# Editing an antibody Fv against an Ophiocordyceps Ecp2 domain protein

The target was an Ecp2 effector protein domain-containing protein from Ophiocordyceps.

Target sequence: MRPFFVLICSLVLAEGRILRPKSYSRFFPTKQTRANITDTAQMEKRDYNTAHCSGPDPASIKVIREGINYLSSLGGPPFLPQGPGSCSRVSCSWNSAIWLCNDNPSTLLISNWPDVARSAQRIVDACSELKTDGGRVKGYSIEPGGWRVVIGHTVC

Starting Fv: VH: EVQLVESGGVVVQPGGSLRLSCAASGFTSSNYNMSWVRQAPGKGLEWVSLIFVPGDIKYYADSVKGRFTISRDNSKNSLYLQMSSLRAEDTALYYCASVYFDYDSPRFTGIDVWGKGTTVTVSS VL: DIQMTQSPSSLSASVGDRVTITCQASQVIYFELNWYQQKPGKAPKLLIYDASSLHTGVPSRFSGSGSGTDFTFTISSLQPEDIATYYCQQSLKFPWTFGPGTKVDIK

Co-folded model of the target and the binder:
Amino acid sequence: MRPFFVLICSLVLAEGRILRPKSYSRFFPTKQTRANITDTAQMEKRDYNTAHCSGPDPASIKVIREGINYLSSLGGPPFLPQGPGSCSRVSCSWNSAIWLCNDNPSTLLISNWPDVARSAQRIVDACSELKTDGGRVKGYSIEPGGWRVVIGHTVC
Amino acid sequence: EVQLVESGGVVVQPGGSLRLSCAASGFTSSNYNMSWVRQAPGKGLEWVSLIFVPGDIKYYADSVKGRFTISRDNSKNSLYLQMSSLRAEDTALYYCASVYFDYDSPRFTGIDVWGKGTTVTVSS
Amino acid sequence: DIQMTQSPSSLSASVGDRVTITCQASQVIYFELNWYQQKPGKAPKLLIYDASSLHTGVPSRFSGSGSGTDFTFTISSLQPEDIATYYCQQSLKFPWTFGPGTKVDIK
């Protein structure tokens, strides 16, 4: 049973009710440490605007699309702590997560959340094994402003 | 402990201008973003404006956009609301508030600390 | 803009009663919903953020649940000091919007 997600489980949470599980309290991010995605901090910086399909264990495409919609809806600007390699887990549900990472040595203010969501969508478009909701996806996308998005599996 | 004290609320005529001030004490963290919230007599709460400290980015409710300006002076630990072209519907108790922003999960998590408010009355 | 509604607009209950207030958003706001208590003549006080997370120092008799568009606020055992108006508020998108409030009185 997923930690907290149990929200979870008995499950009724058979996917048909995924938007309204009882124990929803941990499907969106809390504080994220670098240790959870340290292996992905080694990514190439020269391949801007290109999705790379390597990284942590793959995530559910269905859940990641919901995370992308969530990120697209957020108001205010994404603000990232000092990097390099500082990552925030900006969406996590059903052990499928999206991270936003600052590769700059200074703090970073990104123009808006839809830019983050588009970066995540690029990974889904390029790296999905199947295009259906039953498929899996992992990868990262490096952006010209010195930040990147990472998609993969983690405990939430 | 953060404490917020508003001042500057008075009776003013329609079309007039007024500046509200909010003095913060115990406020030593750049993590505190600031907001104005108002409450018309006998009515509910209405969010007015927020200033996001990094980048000094400002947001306004549609009802005040173009007429009100939020600003701050970090050297004085103070927040301001400059109001112009005041209307009768701007009559309210104006609260100054702080909003916590979680920089590790970059999003707002609620309006945390509230002042006691200062009353603005727009009346001919 | 995201419109917020609350039900009921007012209620009266006895000390020790379970009180439930609902809040609905005009579009999906995920879990970006906060609950505030405003006692007569006082500033509002944050009780619950992110739909269900209890703010520091808030008594455990207060709780929140829900996601998406439908949210519930519960006082498990009403106390005399809980006489107040309770507001929900979405923090997903600007402009932030509050519900109209629910006035809670003791019988």

Every structure and outcome here was computed, and none was measured in a laboratory.

## VH p.Phe101Met, VH p.Tyr103His and VL p.Phe94Val

These edits appeared strongly detrimental to predicted binding. VH Phe101 and Tyr103 (numbered sequentially along each chain) had packed against target Phe79, while VL Phe94 grazed target Gly75 and Gly76. The variant had no reliable pose. Losing aromatic surface beside Phe79 may have mattered, but the edits could not be separated.

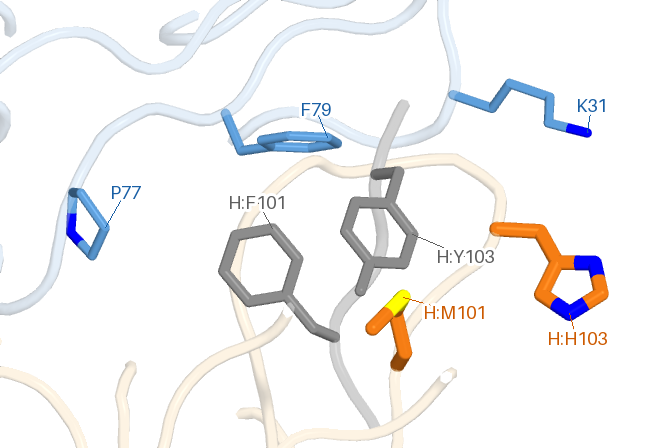
VH p.Phe101Met and p.Tyr103His overlaid near target Pro77 and Phe79, with old side chains gray, new ones orange and target residues blue. Here and below, any dashes link polar atoms that lie close in one sampled model; a bond that most other predictions lack is treated as absent in the text.

## VH p.Asp104Thr

Against the starting design, this variant likely lost heavily on binding. VH Asp104 in CDR-H3 had formed a salt bridge with target Lys31 and a backbone hydrogen bond to target Ser88. Threonine cannot supply that charge, which may explain why no convincing pose remained.

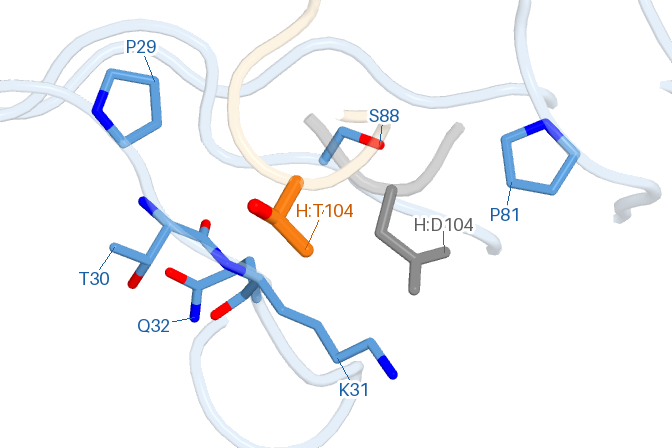
VH p.Asp104Thr overlaid near target Lys31 and Ser88.

## VH p.Pro54Glu, VH p.Tyr59Phe and VL p.Phe31Trp

With these edits, binding was predicted to fall sharply. In CDR-H2, Pro54 had rested on target Phe79 and Tyr59 on target Gly76, while VL Phe31 met target Phe28 and Tyr70. No dependable pose emerged. A carboxylate beside Phe79 or a bulkier VL ring could each have been responsible.

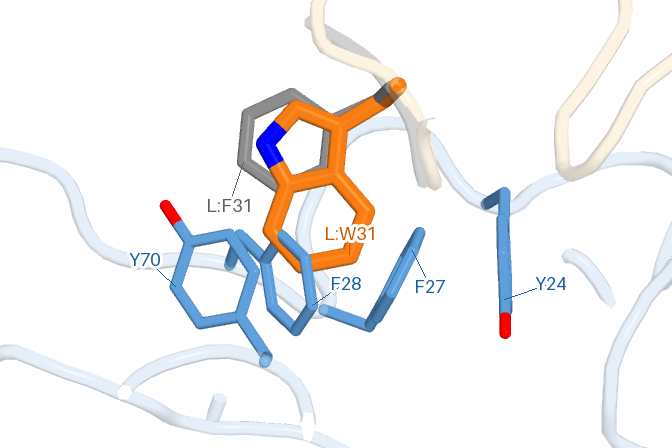
VL p.Phe31Trp overlaid near target Phe28 and Tyr70.

## VH p.Ser105Ala, VL p.Tyr30Met and VL p.Leu92Ile

This combination appeared very damaging to predicted binding. VH Ser105 had been peripheral, but VL Tyr30 had hydrogen-bonded to the backbone of target Asn69 and Tyr70. VL Leu92 had packed on target Ser73 and Leu74, with a backbone bond to Gly75. The pose became uncertain, perhaps because methionine lacks the hydroxyl or isoleucine branches close to the backbone.

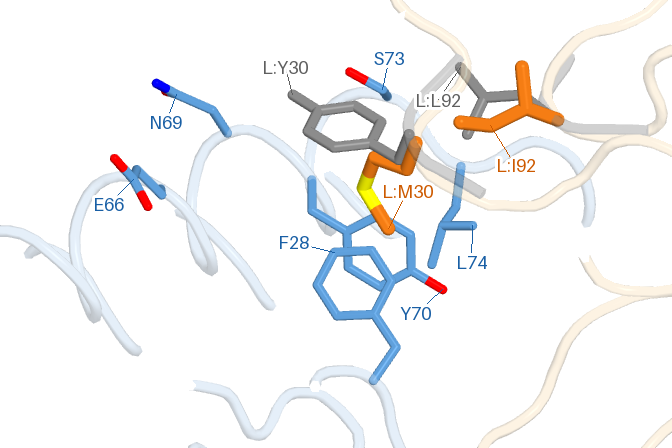
VL p.Tyr30Met and p.Leu92Ile overlaid near target Asn69, Tyr70 and Leu74.

## VH p.Pro54Tyr, VH p.Tyr103Val and VL p.Leu92Tyr

This variant likely bound far less well than the starting design. It changed two contacts with target Phe79 and put a large ring where VL Leu92 had met target Ser73 and Leu74. Crowding was plausible, but without a trustworthy pose no cause could be assigned.

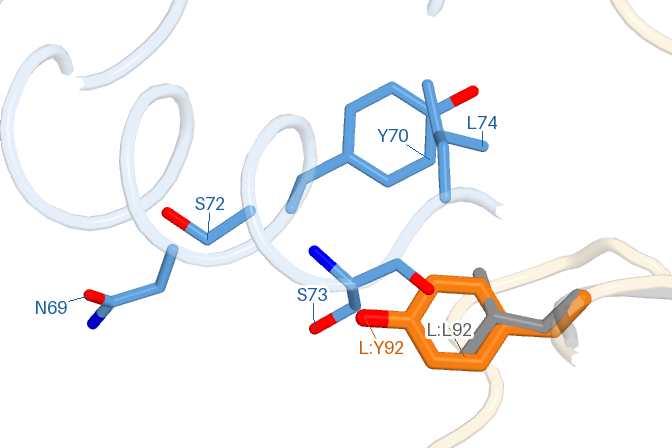
VL p.Leu92Tyr overlaid near target Ser73 and Leu74.

## VH p.Gly55Val, VH p.Pro106Val and VL p.Tyr30Asn

Predicted binding dropped steeply with these edits. VH Gly55 had only brushed target Leu109, whereas VH Pro106 had packed against target Val90 and Trp113. Valine may have fitted poorly there, and asparagine probably lacked the reach of VL Tyr30. The complex could not be placed confidently.

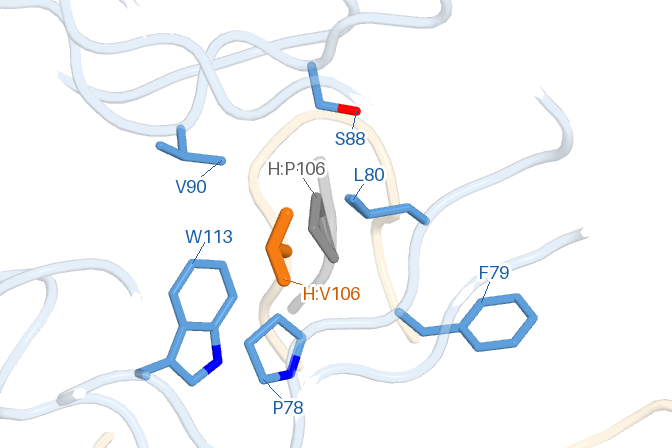
VH p.Pro106Val overlaid near target Val90 and Trp113.

## VL p.Glu32Asp

This edit appeared severely detrimental to modelled binding. VL Glu32 in CDR-L1 had both packed on and hydrogen-bonded to target Tyr70, and the variant had no reliable pose. Aspartate keeps the charge but loses a methylene, so it presumably offered the ring less reach and less nonpolar surface.

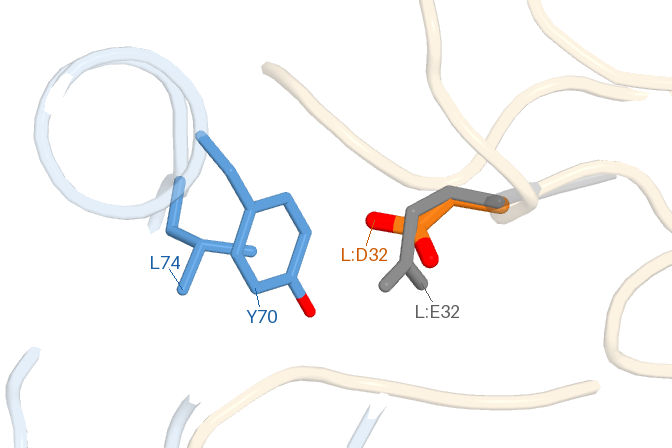
VL p.Glu32Asp overlaid near target Tyr70 and Leu74.

## VH p.Gly55Val, VH p.Tyr103Arg and VL p.Lys93Ser

Against the starting design, this variant likely won on binding by a wide margin. VH Arg103 packed on target Phe79 as tyrosine had, VH Val55 now grazed Phe79, and VL Ser93 stayed in light contact with target Ser73 and Gly75. The pose shifted, bringing VH Phe101 onto target Pro77 and VH Phe108 onto Gly76 and Pro77. That fuller grip on the loop may explain the gain, though no single edit could be credited. All three were carried forward.

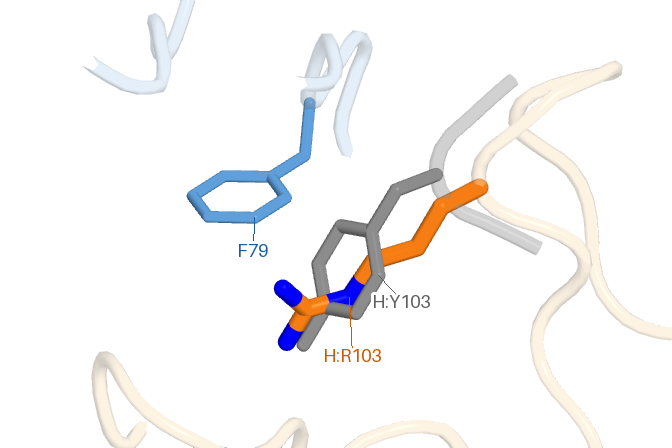
VH p.Tyr103Arg beside target Phe79.

## VH p.Arg103Lys, VH p.Arg107Met and VL p.Phe31Tyr

With these edits, binding was expected to drop far below the best design so far. VH Arg103 had lain against target Phe79, VH Arg107 had brushed target Tyr70, and VL Phe31 had packed on target Arg20 and Tyr24. No credible pose remained. Lysine lacks arginine's flat, stackable end, one possible contributor.

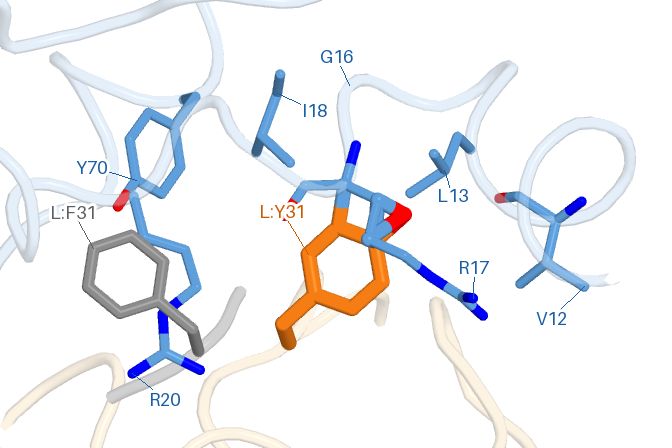
VL p.Phe31Tyr near target Arg20 and Tyr70.

## VH p.Phe52Leu, VH p.Ser105Glu and VH p.Gly110Ala

These edits appeared highly unfavorable for predicted binding. VH Phe52 had spanned target Pro77 and Phe79, VH Ser105 had met target Pro29, and VH Gly110 had no steady contact. The pose was unresolved. Leucine may have covered the loop poorly, or the other edits may have disturbed CDR-H3.

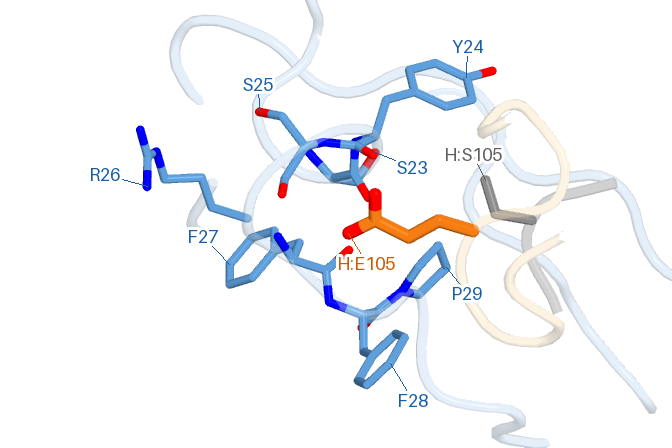
VH p.Ser105Glu overlaid near target Phe28 and Pro29.

## VH p.Phe101Tyr, VH p.Arg103Tyr and VL p.Glu32Leu

This variant likely beat the best design so far on binding. VH Tyr101 kept its packing on target Phe79 and added hydrogen bonds to the backbone of Pro77 and Phe79, plausibly the useful change. The restored VH Tyr103 also packed on Phe79. VL Leu32 gave up the hydrogen bond to target Tyr70 and only grazed Tyr70 and Leu74, so that bond was dispensable here. As the pose shifted, VH Val55 gained target Leu109 and VL Phe31 lost target Arg20. The edits were kept together.

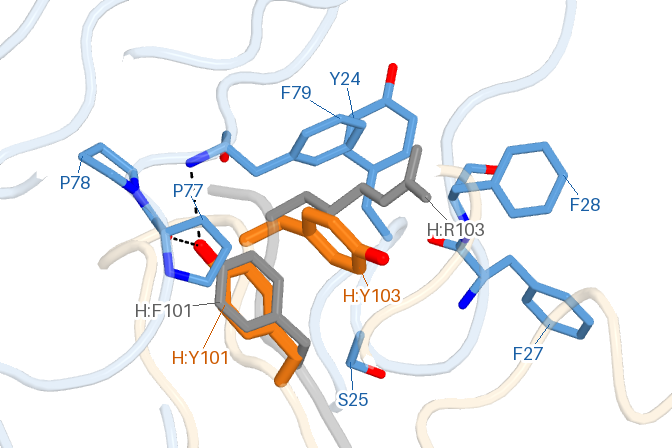
VH p.Phe101Tyr and p.Arg103Tyr near target Pro77 and Phe79, with the old binder overlaid on the new pose.

## VH p.Pro106Ala

With this edit, predicted binding went up. Proline had packed on target Ser88 and Trp113, whereas alanine kept only Trp113. In the shifted pose, VH Tyr103 reached target Pro81 and VH Asp104 made a backbone-to-backbone hydrogen bond with the target strand at Arg89, although VH Val55 left target Leu109. A smaller, less constrained residue may have let CDR-H3 settle against that strand. The edit was carried forward.

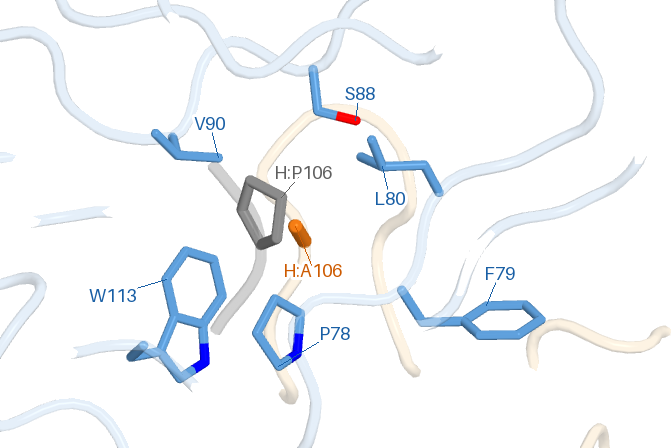
VH p.Pro106Ala near target Ser88 and Trp113.

## VH p.Tyr59Asn, VH p.Tyr101Lys and VL p.Ser93Gly

This set appeared strongly detrimental to predicted binding. The Fv adopted a different pose in which none of the edited residues held a steady contact. VH Tyr59's packing on target Gly76 was gone, as were VH Tyr101's packing and hydrogen bonds at target Pro77 and Phe79. Removing both rings probably loosened the hold on this loop.

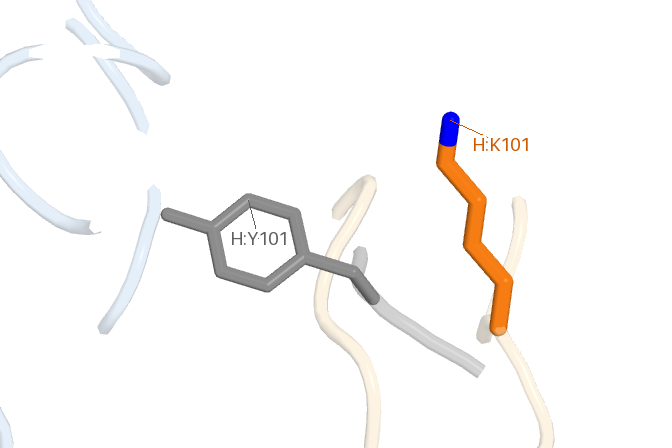
VH p.Tyr101Lys with the old binder overlaid on the new pose and no target residue close enough to draw.

## VH p.Ile111Met

Against the best design so far, this variant likely tied on binding. Neither side chain made a steady target contact. VH Val55 regained target Leu109 in a shifted pose without evident benefit, and isoleucine stayed.

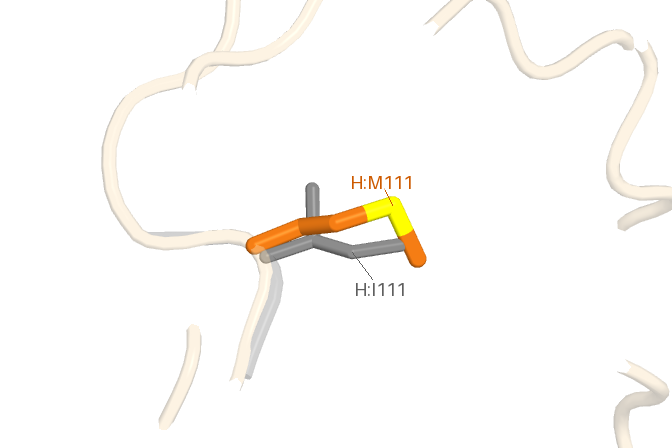
VH p.Ile111Met with the old binder overlaid on the new pose and no target residue close enough to draw.

## VH p.Thr28Asn, VH p.Phe52Leu and VH p.Pro54Val

With these edits, binding was predicted to go down sharply. VH position 28 stayed off the target, and VH Val54 still met target Phe79, but VH Leu52 lost phenylalanine's contacts with Pro77 and Phe79. VH Ile57 and Tyr101 also slipped off Pro77, though VL Phe31 gained target Tyr70. This pointed to the Phe52 ring as a support, although it was never changed alone.

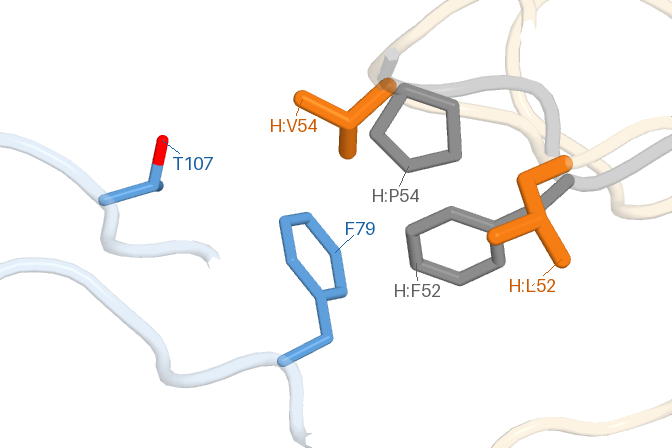
VH p.Phe52Leu and p.Pro54Val near target Phe79 and Thr107, with the old binder overlaid on the new pose.

## VL p.Tyr30Trp

This edit appeared inconsequential for predicted binding. Tryptophan packed along the target helix at Glu66, Asn69, Tyr70 and Ser73, trading the hydrogen bond to the Tyr70 backbone for one to Glu66. Meanwhile VL Phe94 lost target Gly75. The gains and losses may have cancelled, and tyrosine was retained.

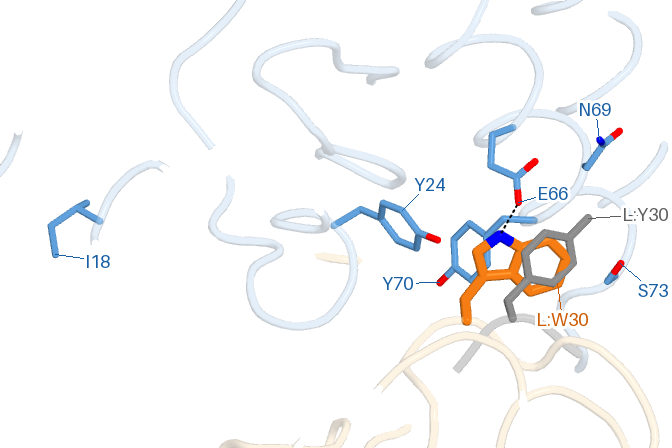
VL p.Tyr30Trp near target Glu66, Asn69, Tyr70 and Ser73.

## The final design and what the target wanted

The best design overall was the VH p.Pro106Ala variant, which had a confidently modelled interface and was predicted to bind far better than the start. It carried VH p.Gly55Val, p.Phe101Tyr and p.Pro106Ala, with VL p.Glu32Leu and p.Lys93Ser.

Final Fv: VH: EVQLVESGGVVVQPGGSLRLSCAASGFTSSNYNMSWVRQAPGKGLEWVSLIFVPVDIKYYADSVKGRFTISRDNSKNSLYLQMSSLRAEDTALYYCASVYYDYDSARFTGIDVWGKGTTVTVSS VL: DIQMTQSPSSLSASVGDRVTITCQASQVIYFLLNWYQQKPGKAPKLLIYDASSLHTGVPSRFSGSGSGTDFTFTISSLQPEDIATYYCQQSLSFPWTFGPGTKVDIK

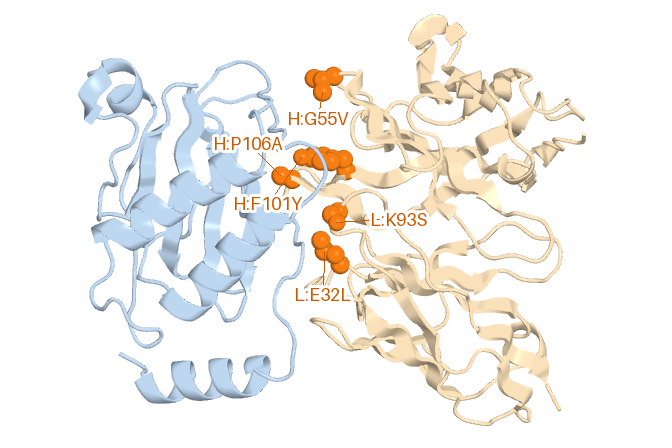
The final complex, with the target pale blue, the binder pale orange and side chains that differ from the start as orange spheres.

The predictions favored an aromatic clasp around the target loop from Gly75 to Pro81. VH Phe52, Tyr59, Tyr101, Tyr103 and Phe108 supplied the rings, helped by Pro54 and Ile57, with Tyr101 also bonding to the loop backbone. Arginine was accommodated at VH 103 too. Alanine was preferred to proline at VH 106, against target Trp113, while VH Asp104 bonded through its backbone to target Arg89.

At the helix bearing target Tyr70, the predictions favored a large aromatic hydrogen-bond donor at VL 30, either tyrosine or tryptophan. VL Leu32 and Leu92 packed on Tyr70, Leu92 also bonded to the Gly75 backbone, and VH Arg107 hydrogen-bonded to Tyr70.

The clearest changes to avoid were threonine at VH 104 and aspartate at VL 32, each predicted to be very costly alone in the starting design. Removing the rings at VH 52 or 101 also looked unfavorable, though that evidence came only from combined edits.